Nanobody substitutions against a nucleotide pyrophosphohydrolase

The target is a nucleotide pyrophosphohydrolase from Microbacteriaceae: MTQDFATLNAHAMEVAAAYDDLSTKRIGRPWTNQEVALGFVGDVGDLAKIVMTLEGTRRIDGIGLEQLEHELCDAIWSCLVLADRFGIDIDEAFPRQMQDLVRHVSDLRADEASTDSATPAG

The starting nanobody, numbered sequentially along its chain: EVQLVESGGGLVQPGGSLTLSCAASGFTVGDHLSAWYRQAPGKKRELVAGITSDGVTIYMDSVKGRFTISRDNAKNSVYLQMNSLRAEDTAVYYCATRRKEGFMPVYVWGQGTLVTVSS

The two are predicted to dock like this:
């Protein structure tokens, strides 16, 4: 059974609360928004390196894909945490944005079909 | 063995400058996210500045424009240039690196170096 986005987001916030507890024990406070953002930029850099490595090196069974899976999940988690920190209802915003983009891409494809119909020779 | 060692702390007058160094051993520091933290007496440890493996930097507002984080990969080291120092910058400064071992991040911390800003 695939969980819906709201349920996945709730699980992500449980993990964030656990990390905040650990950070409180280690440094006396939860992570700040700037620290979450810094970690996210680091995760994106790591993800890009893994993708370049997988495309440019021989595949090692299971290990490269497993690391890619973890980095993708870390990046998604960071986005969910940031949305929560800034009061963004991501469960509502993300589907709305995707619907807007579907319409936008549909318009671009219609425009391209109109342009291309007159010019194959040249 | 994996290790971070800070140096460069000391006593300095307000308005003065110091350069903190963080030498890494047992791993390549440029492959990871590194940061400087500080902990003032009676306060919680706070992030000061960070640098990613790709060279992206971030600074807390209290130090922006006065502090510069940098990395020298040939020396396997991270630096914090501190200018226009103020009494409130007095703290133990810690270097930290977020390494990924297998699939989970492991944070490495140095032992800290004391910076005292006093007239």

All structures and binding effects described here are computed predictions, not measurements.

1. Assume G50S/I58L is introduced into the nanobody's CDR2. Is binding predicted to drop? Prediction: yes, sharply, so the starting design remains the incumbent. Originally, G50 grazes target L38 and I58 packs against it; the variant has no reliable bound pose. A serine may not fit where glycine leaves room for the target helix, though the trial cannot separate the two substitutions.

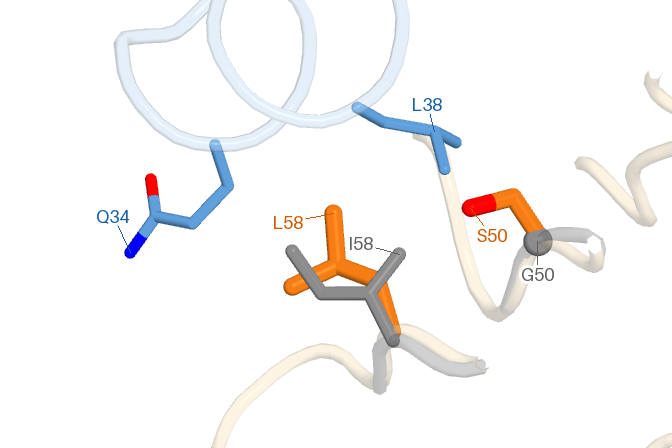
G50S/I58L overlaid on the earlier pose, with old side chains gray, new ones orange, and target Q34 and L38 blue. Here and below, any dashes link polar atoms that lie close in one sampled model; the text goes by what most predictions agree on, which may be fewer bonds.

2. Does I58L/P105Y gain or lose affinity compared with the incumbent? Prediction: it gains a great deal, and both substitutions carry forward. In CDR3, P105 has no stable contact, whereas Y105 packs against target Y19, hydrogen-bonds to it through the backbone, and also hydrogen-bonds to target D43 and D74. A ring tipped with a hydroxyl plausibly suits this aromatic and acidic patch. L58 keeps target L38 and adds V41, while binder D54 picks up target G45. Since I58L is accommodated here, G50S becomes the likelier cause of the loss in trial 1.

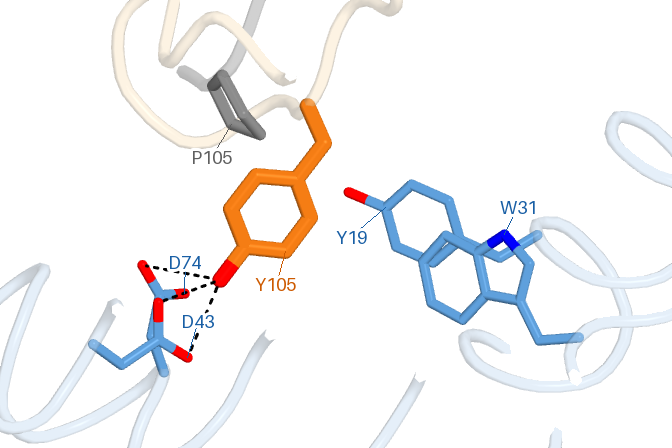
P105Y with target Y19, W31, D43 and D74.

3. Is T52N/M104F a better, worse or equivalent binder? Prediction: a far worse binder, with no dependable pose. In the incumbent, CDR2 residue T52 lies against target V41 and G42, and CDR3 residue M104 only brushes target Y19. Asparagine may be too polar for the first site, or phenylalanine too bulky for the second.

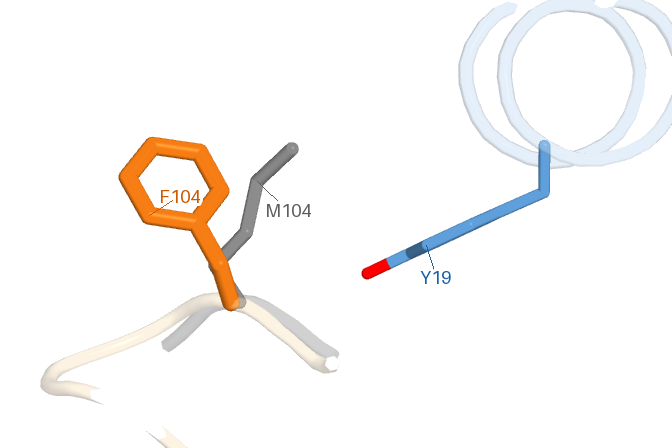
M104F overlaid on the earlier pose beside target Y19.

4. What does R98K/K100R do to complex formation? Prediction: it is strongly disfavored. In CDR3, R98 forms a salt bridge with target D43, rests on target G39 and hydrogen-bonds to that glycine's backbone; K98 hardly reaches either. R100 keeps the salt bridges to target E71 and D74. Elsewhere, binder S53 gains a hydrogen bond to target K49, and binder D54 leaves target G45. Net charge is unchanged, so the reach and hydrogen bonding of arginine at 98 probably matter.

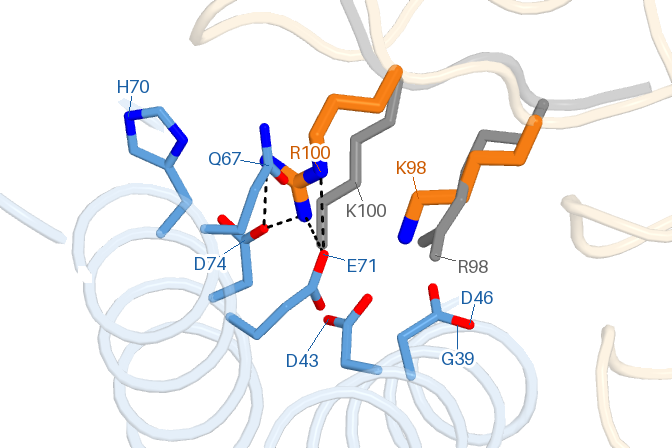
R98K/K100R with target G39, D43, D46, E71 and D74.

5. What is your best estimate: does F103G/M104I strengthen, weaken or preserve binding? Prediction: it strengthens binding, and the variant becomes the incumbent. I104 packs against target Y19, which methionine only skims, while CDR3 neighbor 103 stays in marginal contact with it. Binder Y105 adds packing on target W77, and binder S53 gains a hydrogen bond to target K49. A flexible glycine beside a branched hydrophobic residue may help the loop settle.

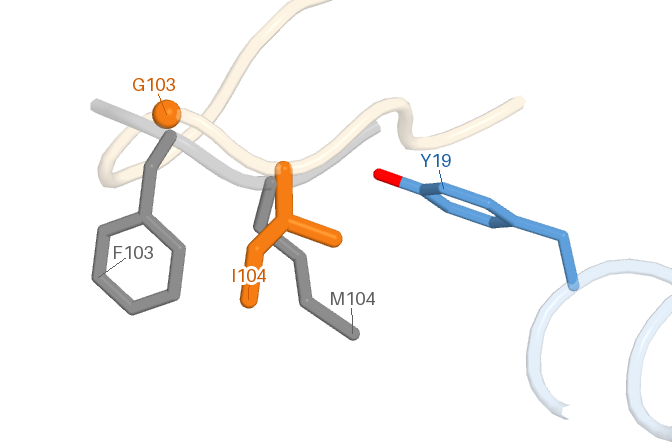
F103G/M104I beside target Y19.

6. Would H32N/Y105P bind better or worse than the incumbent? Prediction: much worse. Position 32, in CDR1, makes no lasting contact either way. P105 still touches target Y19 but gives up the tyrosine's hydrogen bonds and its packing on target D74 and W77. Binder I104 and Y107 also lose target Y19 and W31, respectively. Proline, lacking both a hydroxyl and a backbone NH, is the likelier cause.

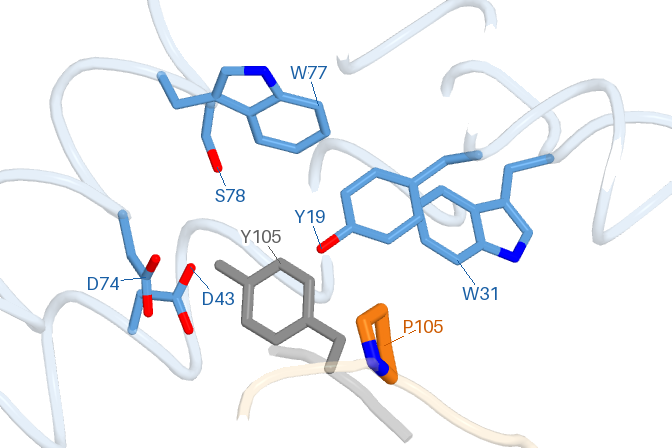
Y105P with target Y19, W31, D43, D74 and W77.

7. Assume L58W/Y107Q is introduced. Is binding predicted to drop? Prediction: yes, steeply, and the variant cannot be placed with confidence. In the incumbent, L58 sits against target L38, and CDR3 residue Y107 against target W31. Tryptophan may crowd the first site, while glutamine removes an aromatic face from the second; either could be responsible.

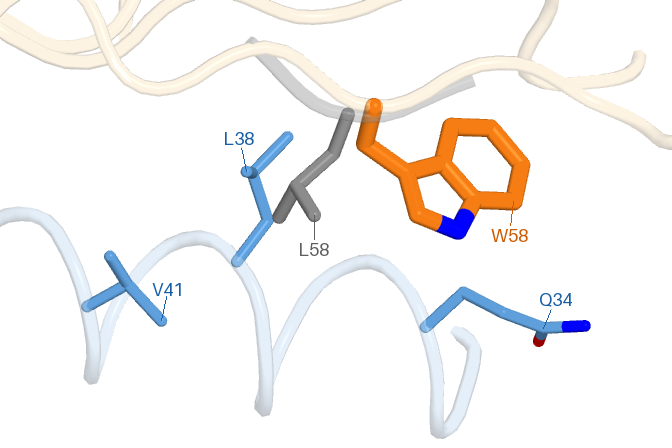
L58W with target Q34, L38 and V41.

8. Does L33E/S53R gain or lose affinity? Prediction: it loses heavily, and no convincing complex emerges. Before the change, CDR1 residue L33 packs against target L38, and CDR2 residue S53 hydrogen-bonds to target K49. Glutamate would put a charge against a hydrophobic side chain, and arginine would bring positive charge toward a lysine. Both are plausible penalties.

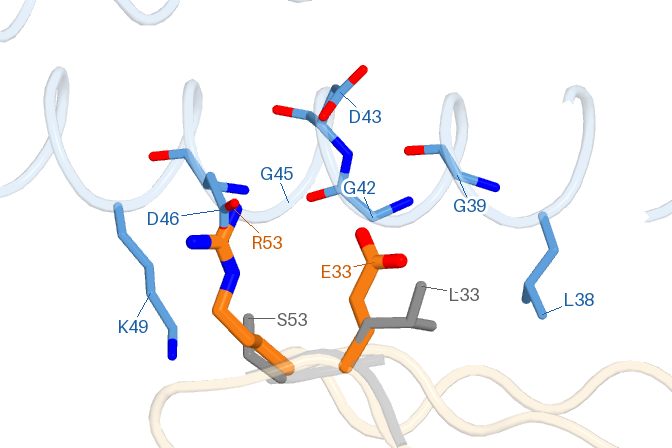
L33E/S53R overlaid on the earlier pose near target L38, D46 and K49.

9. Is K100R/Y105P a better, worse or equivalent binder? Prediction: a far worse binder. In this incumbent, K100 forms salt bridges with target D43, D46, E71 and D74, of which R100 retains only D43 and D74. P105 is again left with just target Y19. Lysine's compact charged tip may fit the acidic cluster better, but losing the tyrosine could explain much of the drop.

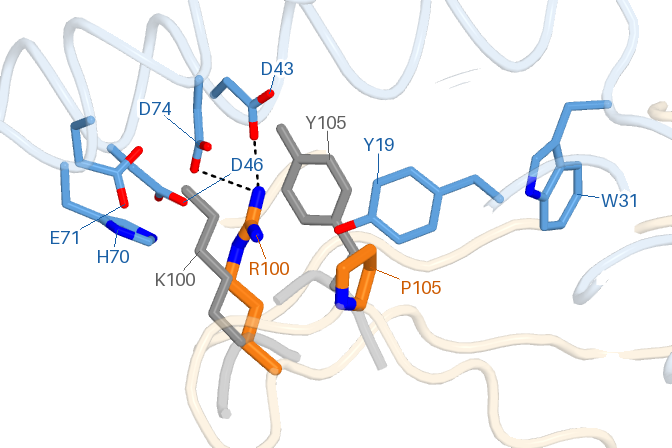
K100R/Y105P with target Y19, D43, D46, E71 and D74.

10. How does D54V/Y107F affect complex formation? Prediction: it is favored, and both substitutions join the incumbent. In CDR2, D54 scarcely meets target G45, whereas V54 packs against target G45 and K49. F107 keeps the contact with target W31, suggesting that the hydroxyl is dispensable. Binder Y105 now reaches that tryptophan too, although binder S53 loses its hydrogen bond to target K49. Valine may help by covering the helix surface at the glycine and the lysine's hydrocarbon stem, but neither substitution is tested alone.

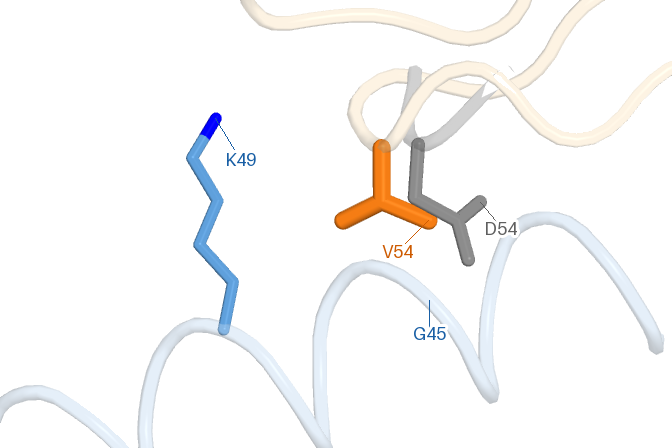
D54V with target G45 and K49.

11. By your estimate, does K100R/Y105P strengthen, weaken or preserve binding in this new incumbent? Prediction: it weakens binding, by a smaller margin than in trial 9. R100 holds target D43, E71 and D74 but loses D46, and P105 retains only packing on target Y19. Binder R98 and I104 stop packing on target G39 and Y19, respectively, while binder K44 gains packing on target G28. Keeping the bridge to target E71 may soften the loss.

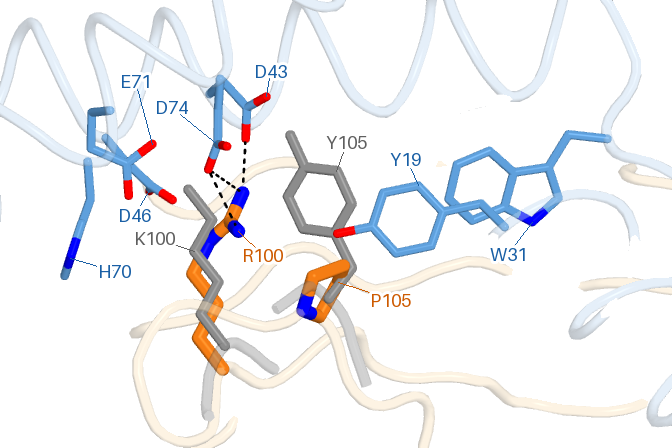
K100R/Y105P among target Y19, W31, D43, D46, E71 and D74.

12. Would T52F/V54L bind better or worse than the incumbent? Prediction: far worse, with no trustworthy pose. T52 normally lies on target V41 and G42, and V54 on target G45 and K49. These glycines let the target helix come close, so larger side chains may hold the partners apart. Together with trial 3, this suggests keeping threonine at 52.

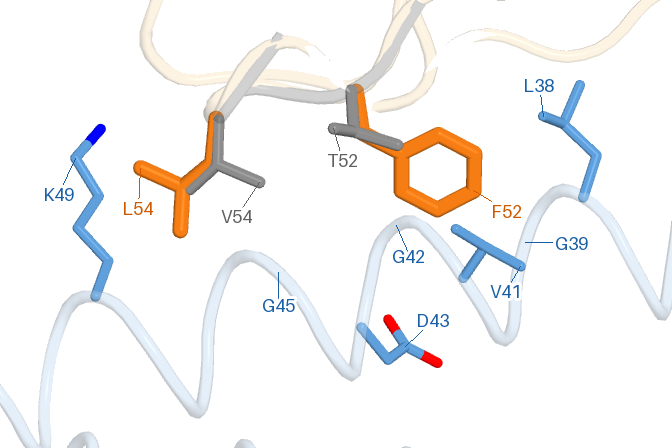
T52F/V54L overlaid on the earlier pose along target V41, G42, G45 and K49.

13. Assume G50D/Y105V is introduced. Is binding predicted to drop? Prediction: yes, greatly, and the bound arrangement is uncertain. Aspartate would add bulk and charge where G50 just meets target L38. Valine is unlikely to reproduce Y105's reach across target Y19, W31, D74 and W77, and has no hydroxyl to offer target D43. Both substitutions may contribute.

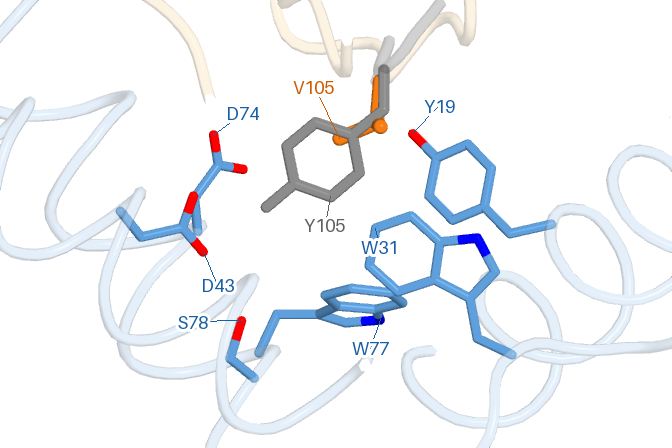
Y105V with target Y19, W31, D43, D74 and W77.

14. Does D31I/Y105D gain or lose affinity? Prediction: it loses affinity. CDR1 position 31 is peripheral, brushing target D46 and K49 as aspartate and only D46 as isoleucine. D105 keeps the backbone hydrogen bond and packing with target Y19 but none of the tyrosine's other contacts. Binder R98 loses packing on target G39, and binder K100 its bridge to target D46. A short, negative side chain at 105 probably suits the nearby target acids poorly.

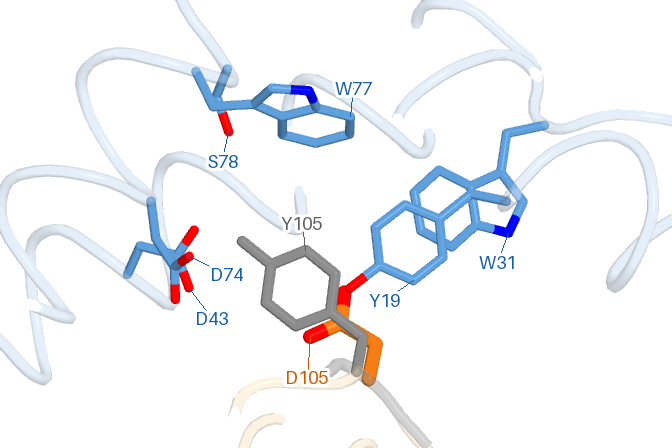
Y105D with target Y19, W31, D43, D74 and W77.

15. Is G50D/V54T a better, worse or equivalent binder? Prediction: a much worse binder, lacking a credible pose. Threonine resembles valine in shape, though it would bring a hydroxyl to the packing against target G45 and K49. Aspartate beside target L38 is the more drastic change and the stronger suspect, since every variant replacing G50 fares similarly.

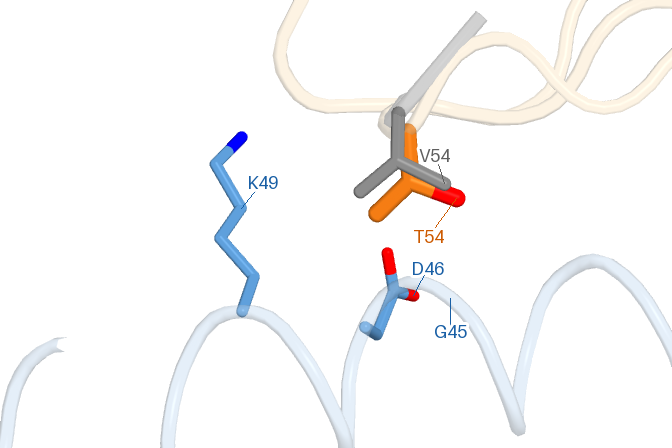
V54T overlaid on the earlier pose near target G45, D46 and K49.

16. What is the effect of D31I/G103F on complex formation? Prediction: it is disfavored. I31 has no persistent contact. F103 packs against target E66 and H70, whereas glycine only grazes target Y19 and H70. However, binder K100 loses its bridges to target D43 and D46, and binder I104 no longer packs on target Y19. The ring may shift CDR3, gaining contacts at the expense of more useful ones.

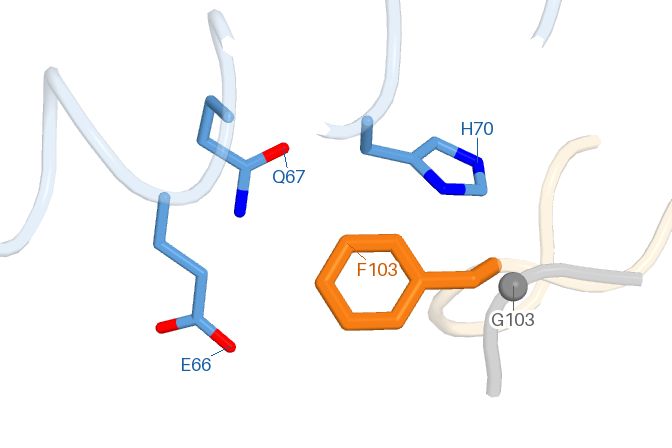
G103F with target E66, Q67 and H70.

17. Would you estimate that L33F/S53H strengthens, weakens or preserves binding? Prediction: it weakens binding severely, leaving no well-defined pose. In the incumbent, L33 rests on target L38 and S53 hydrogen-bonds to target D46. Rigid rings may be too large for these sites. As in trial 8, the two positions change together, so their effects cannot be separated.

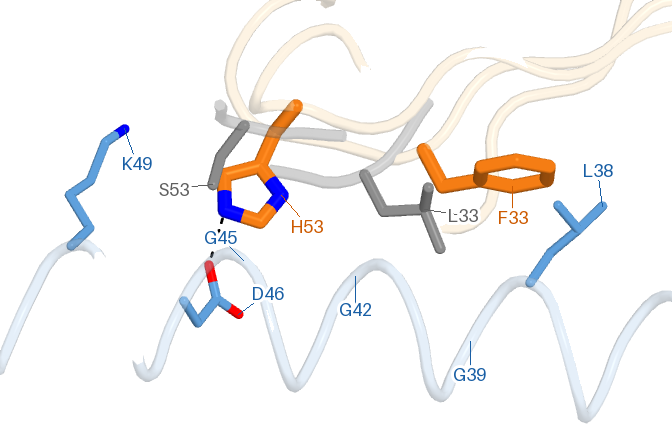
L33F/S53H with target L38, G42, D46 and K49.

The best design overall is the incumbent from trial 10. It carries D54V/I58L/F103G/M104I/P105Y/Y107F and is predicted to bind far better than the start, with a confidently modelled interface.

Its sequence: EVQLVESGGGLVQPGGSLTLSCAASGFTVGDHLSAWYRQAPGKKRELVAGITSVGVTLYMDSVKGRFTISRDNAKNSVYLQMNSLRAEDTAVYYCATRRKEGGIYVFVWGQGTLVTVSS

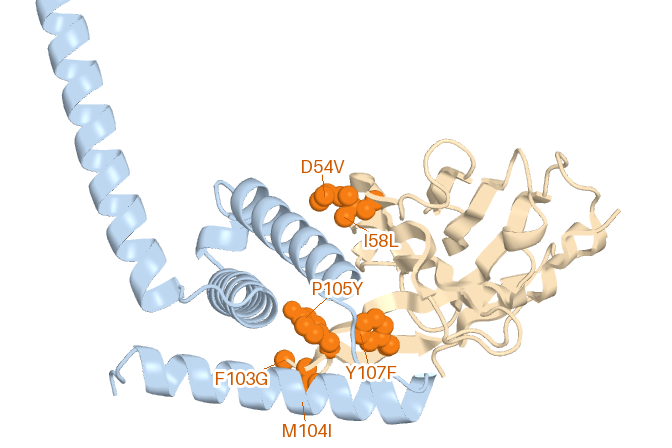
The whole final complex, with the target pale blue, the binder pale orange, and side chains that differ from the start as orange spheres.

The predictions favor a CDR3 that matches both the target's acids and its aromatic residues. That means arginine at 98 for target G39 and D43, and lysine at 100 for target D43, D46, E71 and D74. Tyrosine at 105 serves both surfaces, hydrogen-bonding to target D43 while packing among target Y19, W31 and W77. Around it, the preferred combination is glycine at 103, isoleucine at 104 and an aromatic ring at 107.

Along the target helix from L38 to K49, the predictions favor compact, uncharged binder residues: L33, V54, V56 and L58 for hydrophobic packing, G50 and T52 for close approach, and S53 for hydrogen bonding. Binder framework residues Y37, K44, R45, L47, M60 and W109 complete the modelled interface, but no trial varies them.

The predictions argue against adding a side chain at 50, putting charge or bulk at 33 and 53, placing large rings at 52, 58 or 103, swapping the basic residues at 98 and 100, or replacing Y105. Because substitutions come in pairs, these cautions are firmest for G50 and Y105, where predicted losses recur with different accompanying changes.